# Binding beside the cysteine pair of a thiol:disulfide interchange protein

A tryptophan stands just ahead of the paired cysteines in the target, a thiol:disulfide interchange protein from Thalassospira. Its broad indole ring shares the surrounding surface with prolines, a leucine and several arginines.

Target sequence: MKALLRYVKLGVIVAISGIYATPAFADTQFPQELSKMVVPSDGGSLPEGVTFVDENDQEIALNSLKGQVVLVNLWATWCVPCVKEMPELDRLAAEMDGKPFRLLALSQDRGGAAAVTEFFEKNGIENLDVVLDPRGATARKMGARGLPTSFVIDANGVVRGKLEGIALWDAPDVITYFNDLIDQAS

Starting design, a 90-residue minibinder: MSFFFSSSSSSLSRRERRRLERRARRTFERKKRRYRRRRRRRGDDGDDDDDYWDIFVETYEEMYHELSSDEKYLFFEIMNRLLDSYFDNQ

Predicted structure:
């Protein structure tokens, strides 16, 4: 019981008695709203060299966001279902503000930041960053086959799931799911 | 997988739907041929999978602004099928 005596000296009493069942990573079940999410067959490794661009043309490595849960959403202003879900993504971003969470709505628009900024202004989108995917660098490396396509990436840079199509991103069960992923990283 | 959009495209006739599909397919194939020619001129016989996303985006952007609201919804469905078909054919 040396470990117990060490903790008593620090003014903390930790009762450790015969406990097993360190939970394996709980298989994070997707909420009902994300039931179409598919677990990657390759173990969810983030491909090397995945980058995106901010509104100032600064290239950012996707793996530099480790420590945060990341939702990557591939979209464009000309993608009708993408546009339909933008209000829900905007509200999710607002709900998660201040948490170790990053929503990357990566635009496929060849018009770049100007096209996205104009779209956000016209449509009252207030909580999403202007971020771009020039020539679909992220879309191609992540294996996207259409729009919208979304990826959930945990704080360790592991792709937990891929969703083709839209979702109600601000649904309570979705918000709970992202909060749970954040808590698993703590 | 059936992505459900509420009710939007019912005003197009079957003839109009087929015409839009043919136009989208022809535009997509024309751009695919252009990218193959560009690659040959650079001496690059490499990864034609790199071109597929550019072809998809360029086809979309070329046609999008000429389409009515009803056509834009159907066009999205057509383009997703063209892209899926591209992967099925290798």

In the starting model, the binder's second helix ran past that tryptophan, target W78, its third helix lay against target L147 and R145, and its N-terminal loop reached target P81 and I166. All structures and binding outcomes here were computed predictions, unsupported by experiment.

## 1. V57S/E61S

Binder V57 and E61, on the second helix, both rested against target W78 and R110, and E61 hydrogen-bonded to W78 and the R110 backbone. In the presence of V57S/E61S, predicted binding appeared greatly diminished, and the starting design was retained.

No reliable bound arrangement emerged. Serine was probably too short and polar to cover the indole, although the effects of the two replacements could not be separated.

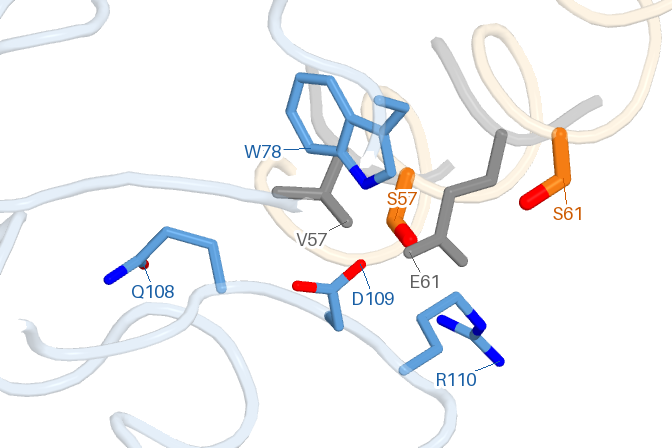
V57S/E61S beside target W78 and R110, with old side chains in gray, new ones in orange and target residues in blue. Each close-up shows one of several predicted models, with close polar atoms joined by dashes; only those that persist from model to model count as bonds in the text.

## 2. M1Q/F87Y

Binder M1 had no lasting contact with the target, while F87, on the third helix, leaned on target R145. In the M1Q/F87Y variant, the binder's modelled hold was essentially unchanged, and neither replacement was kept.

Q1 stayed free and Y87 still met R145, suggesting that the added hydroxyl offered little.

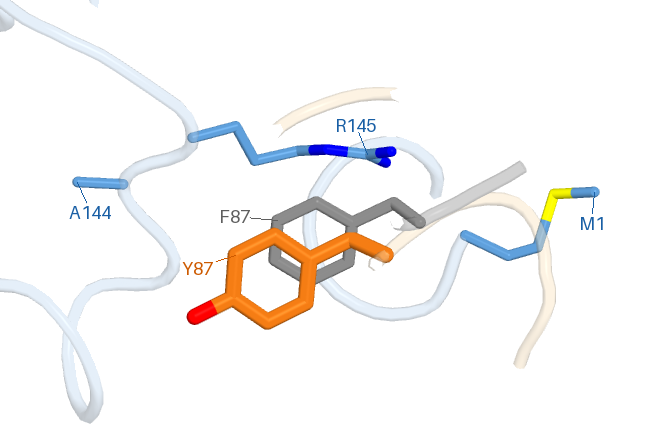
F87Y with the target's M1, A144 and R145.

## 3. S2W

Binder S2, in the N-terminal loop, had no regular partner on the target. The sequence containing S2W was predicted to bind about as tightly as the starting design, which remained the best design so far.

Despite its large nonpolar surface, the new indole found no stable resting place.

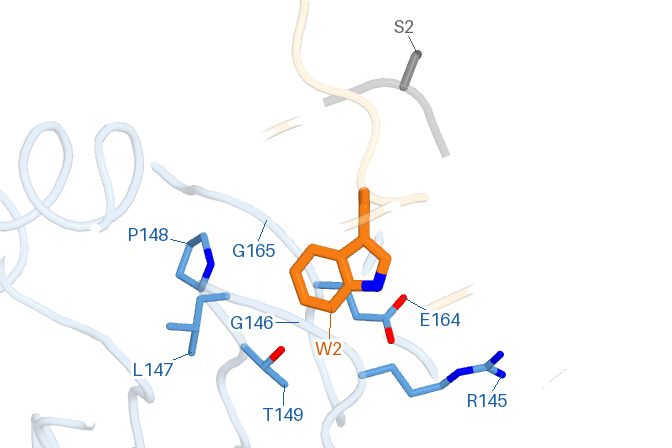
S2W near target G146, L147, P148 and E164, with the old binder laid onto the new pose.

## 4. E61D/N80S

Binder E61 spanned target W78 and R110, whereas N80, on the third helix, only grazed target G146 and L147. When E61D/N80S was applied, contact with the target was expected to weaken, and the variant was set aside.

D61 formed a salt bridge with R110 but no longer reached W78. S80 lost touch with the target, and binder D84 lost its salt bridge to target R145. Keeping the charge at position 61 apparently did not make up for a shorter reach, though N80S may have shared the blame.

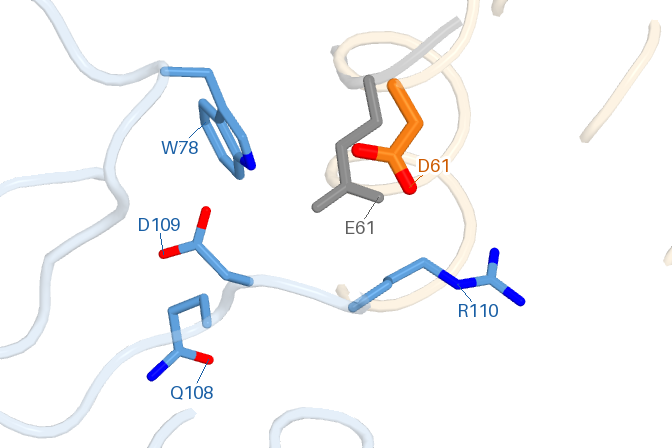
E61D beside target W78, D109 and R110.

## 5. W53F/E61V

Binder W53, on the second helix, nestled among target G136, A139, R140, A144, G146 and L147 and hydrogen-bonded to target Q108. Binder E61 supplied hydrogen bonds to target W78 and R110. With W53F/E61V present, computed binding appeared sharply reduced, and the pair was discarded.

The binder could not be placed with confidence. Phenylalanine lacks the indole NH and valine has no carboxylate, so either replacement could have loosened the helix.

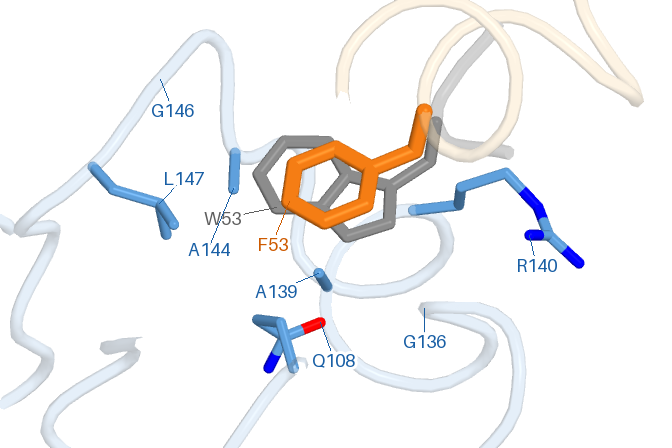
W53F among target Q108, A139, R140, A144 and L147.

## 6. F87L

The ring of binder F87 lay against target R145. In the F87L variant, the binder's predicted hold was stronger, making this the best design so far.

L87 touched the same arginine, so the contacts alone did not explain the gain. A branched aliphatic group may simply have fitted the arginine's hydrocarbon stem better than a rigid ring.

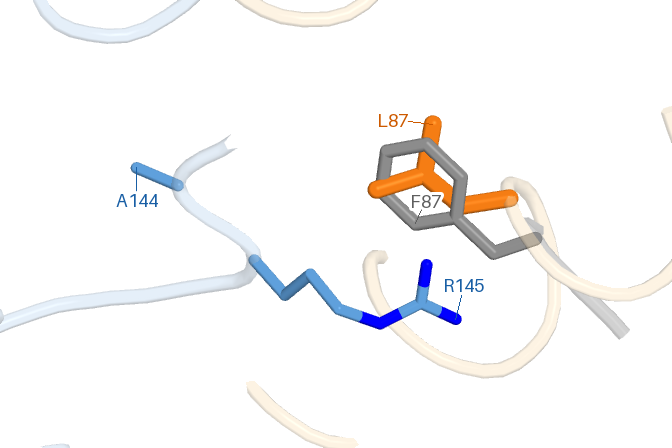
F87L beside target A144 and R145.

## 7. Y52E/L87D

Binder Y52, on the second helix, rested on target R140, and the newly adopted L87 on target R145. The sequence containing Y52E/L87D was predicted to bind far more loosely than the F87L design and was dropped.

No dependable model of the complex resulted. Acids might seem natural partners for arginines, but one or both positions probably served as nonpolar cover that a carboxylate could not provide.

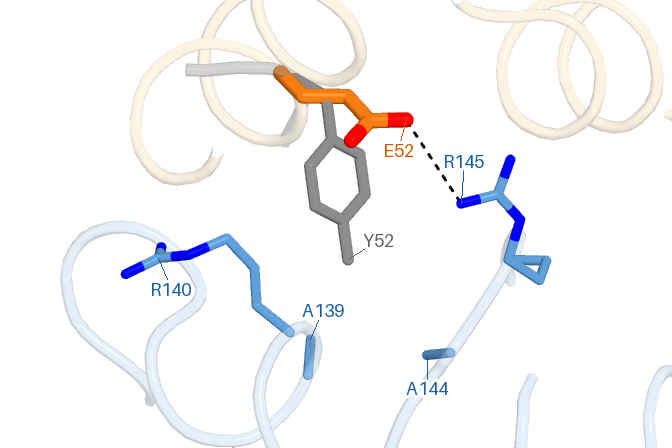
Y52E near target A139, R140, A144 and R145.

## 8. E61N/L83I

Binder E61 engaged target W78 and R110, and L83, on the third helix, touched target R145. With E61N/L83I applied, the modelled association weakened, so the F87L design stood.

I83 kept its contact, but N61 only brushed its partners, and binder E58 no longer pressed against R110. As with aspartate, the shorter side chain at position 61 was the likely cause, though it was not tested alone.

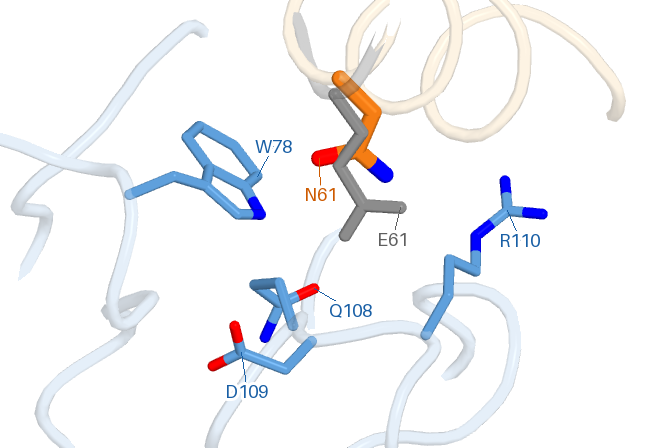
E61N beside target W78, D109 and R110.

## 9. D54S/N80W

Binder D54, on the second helix, formed a salt bridge with target R135. In the best design so far, binder N80 hydrogen-bonded to the backbone of target L147. In the presence of D54S/N80W, predicted binding appeared diminished, and neither replacement was retained.

W80 preserved the backbone bond and lay against target G146 and L147, but binder F56 lost its contact with L147, and S54 scarcely reached R135. The missing ion pair, crowding by the indole, or both could have accounted for the decline.

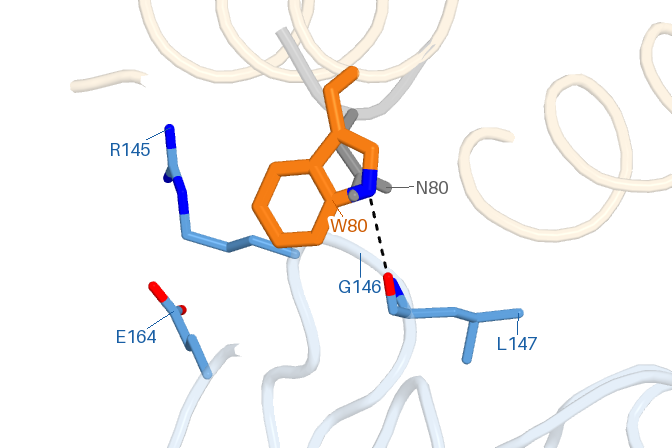
N80W near target R145, G146, L147 and E164.

## 10. S2W/F76M

Binder S2 was still unengaged, while F76, on the third helix, covered target C79, P81, L147 and P148. The S2W/F76M variant had a stronger computed hold on the target and became the best design so far.

M76 gave up P148 but reached target W78, and W2 now settled on target G146, L147 and E164. Binder F4 also gained contact with P81 and P148. Since S2W alone had been neutral in the starting design, flexible methionine may have helped directly or made room for the N-terminal loop.

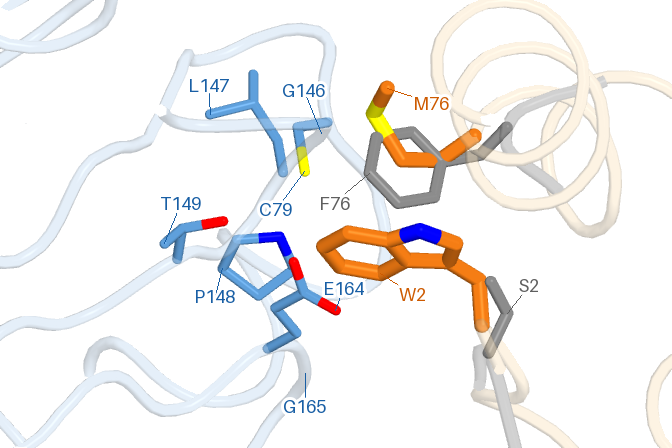
S2W/F76M with target C79, G146, L147, P148 and E164.

## 11. Y64F/L87F

Binder Y64, on the second helix, flanked target W78, and L87 met target R145. The sequence containing Y64F/L87F bound more loosely in the prediction and was not carried forward.

Both phenylalanines kept those partners, but binder D84 lost a backbone hydrogen bond with R145, and binder F4 left target I166. Reversing the favorable F87L replacement plausibly explained the decline, leaving the value of the Y64 hydroxyl unresolved.

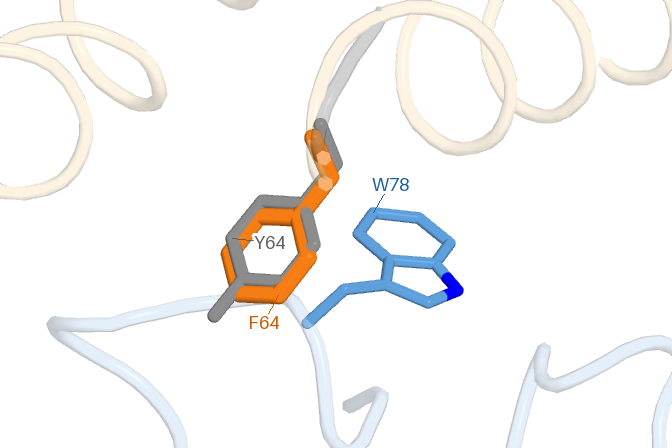
Y64F beside target W78.

## 12. D84E/L87D

Binder D84 held target R145 through a salt bridge and a backbone hydrogen bond, with L87 alongside on the third helix. When D84E/L87D was applied, contact was expected to weaken severely, and the variant was rejected.

Neither new acid engaged the target consistently, and binder W2 and F4 lost some contacts too. L87D had now featured in two large declines, suggesting a need for nonpolar bulk there, although each time it had a companion replacement.

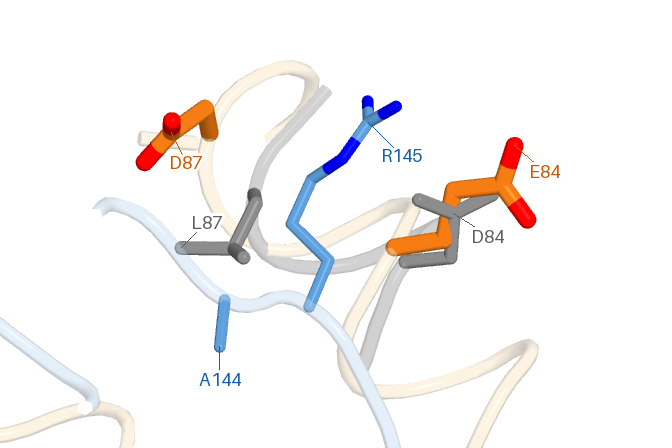
D84E/L87D near target A144 and R145.

## 13. F4Q/Y60A

Binder F4, in the N-terminal loop, lay across target P81, P148, G165 and I166. Y60, on the second helix, touched target W78 and hydrogen-bonded to its backbone. In the presence of F4Q/Y60A, predicted binding appeared enhanced, and this became the best design so far.

Q4 made no persistent contact, while A60 still touched W78. Binder D51 gained a salt bridge to target R135, and binder Y52 lost a hydrogen bond to the backbone of target A144. These contacts did not readily explain the gain; removing bulky rings may have let the binder seat more comfortably.

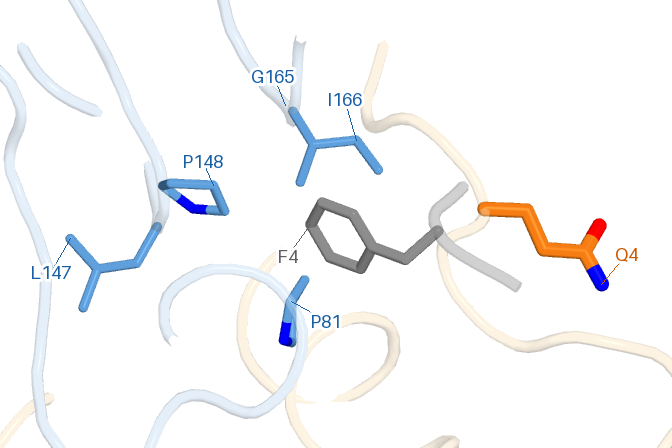
F4Q near target P81, P148, G165 and I166.

## 14. D84E/Y86A

Binder D84 was paired with target R145, whereas nearby Y86 had no sustained role at the interface. In the D84E/Y86A variant, the modelled hold was about the same, and the best design so far stood.

E84 kept the salt bridge, lost the backbone hydrogen bond and approached the like-charged target E164. This tolerance of glutamate pointed further toward L87D as the main liability in variant 12.

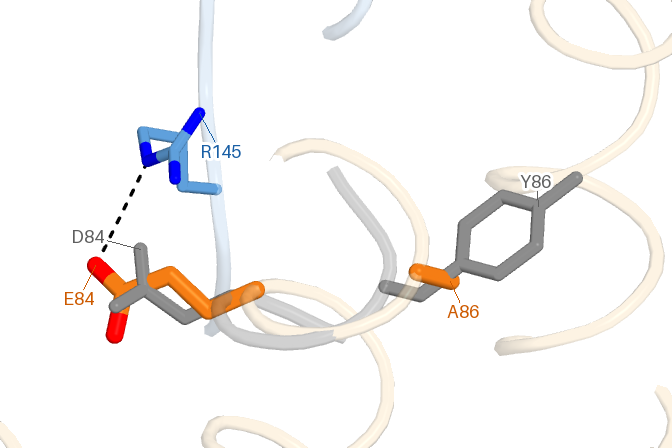
D84E/Y86A with target R145.

## 15. D44E/D84E

Binder D44 sat in a loop without a steady target partner, and D84 again held target R145. The sequence containing D44E/D84E was predicted to bind with much the same tightness and was not adopted.

E44 remained free, and E84 still paired with R145 despite lying near target E164. Either acid apparently sufficed at position 84.

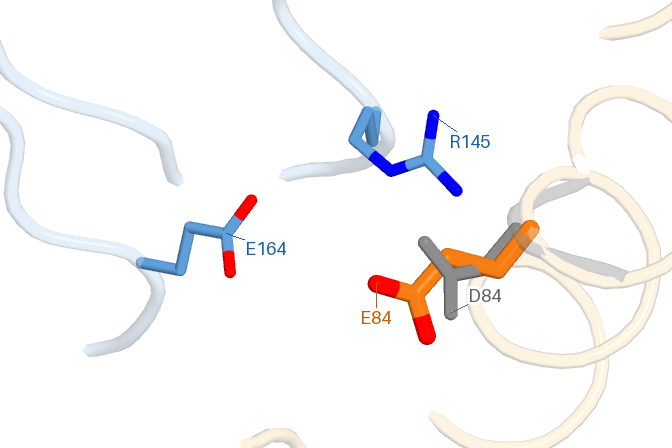
D84E with target R145 and E164.

## What the target favored

The best design overall was variant 13, which carried S2W/F4Q/Y60A/F76M/F87L. It was predicted to bind far better than the starting design, with a confidently modelled interface.

Final sequence: MWFQFSSSSSSLSRRERRRLERRARRTFERKKRRYRRRRRRRGDDGDDDDDYWDIFVETAEEMYHELSSDEKYLFMEIMNRLLDSYLDNQ

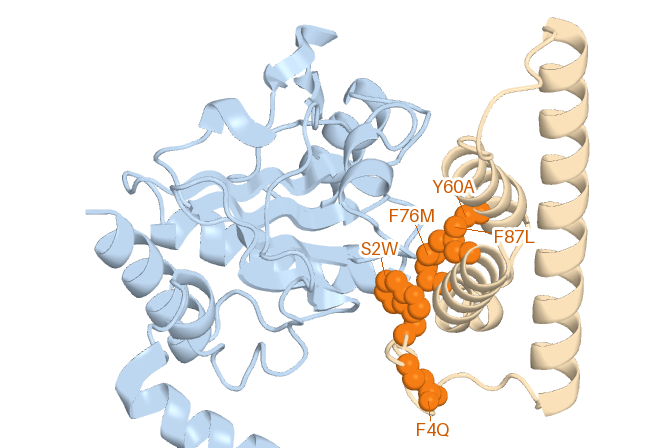
The whole final complex, with the target in pale blue, the binder in pale orange and side chains that differ from the start as orange spheres.

On the binder's second helix, the predictions favored tryptophan at position 53, in the pocket by target Q108, and valine at 57 with glutamate at 61 against target W78 and R110. Every variant that replaced E61 fared worse, although none changed it alone. Binder D51, D54 and E58 supplied acidic partners for target R135 and R110.

On the third helix, the predictions favored surrounding target R145 with acids at binder positions 84 and 88 and aliphatic side chains at 83 and 87. Leucine at 87 was the only gain traced to a single replacement. Methionine at 76 with tryptophan at 2, and alanine at 60 with glutamine at 4, were favored as pairs.

The models argued against shrinking the side chains at binder positions 53, 57 and 61, and against exchanging nonpolar cover at 52 and 87 for acids merely because an arginine lay nearby.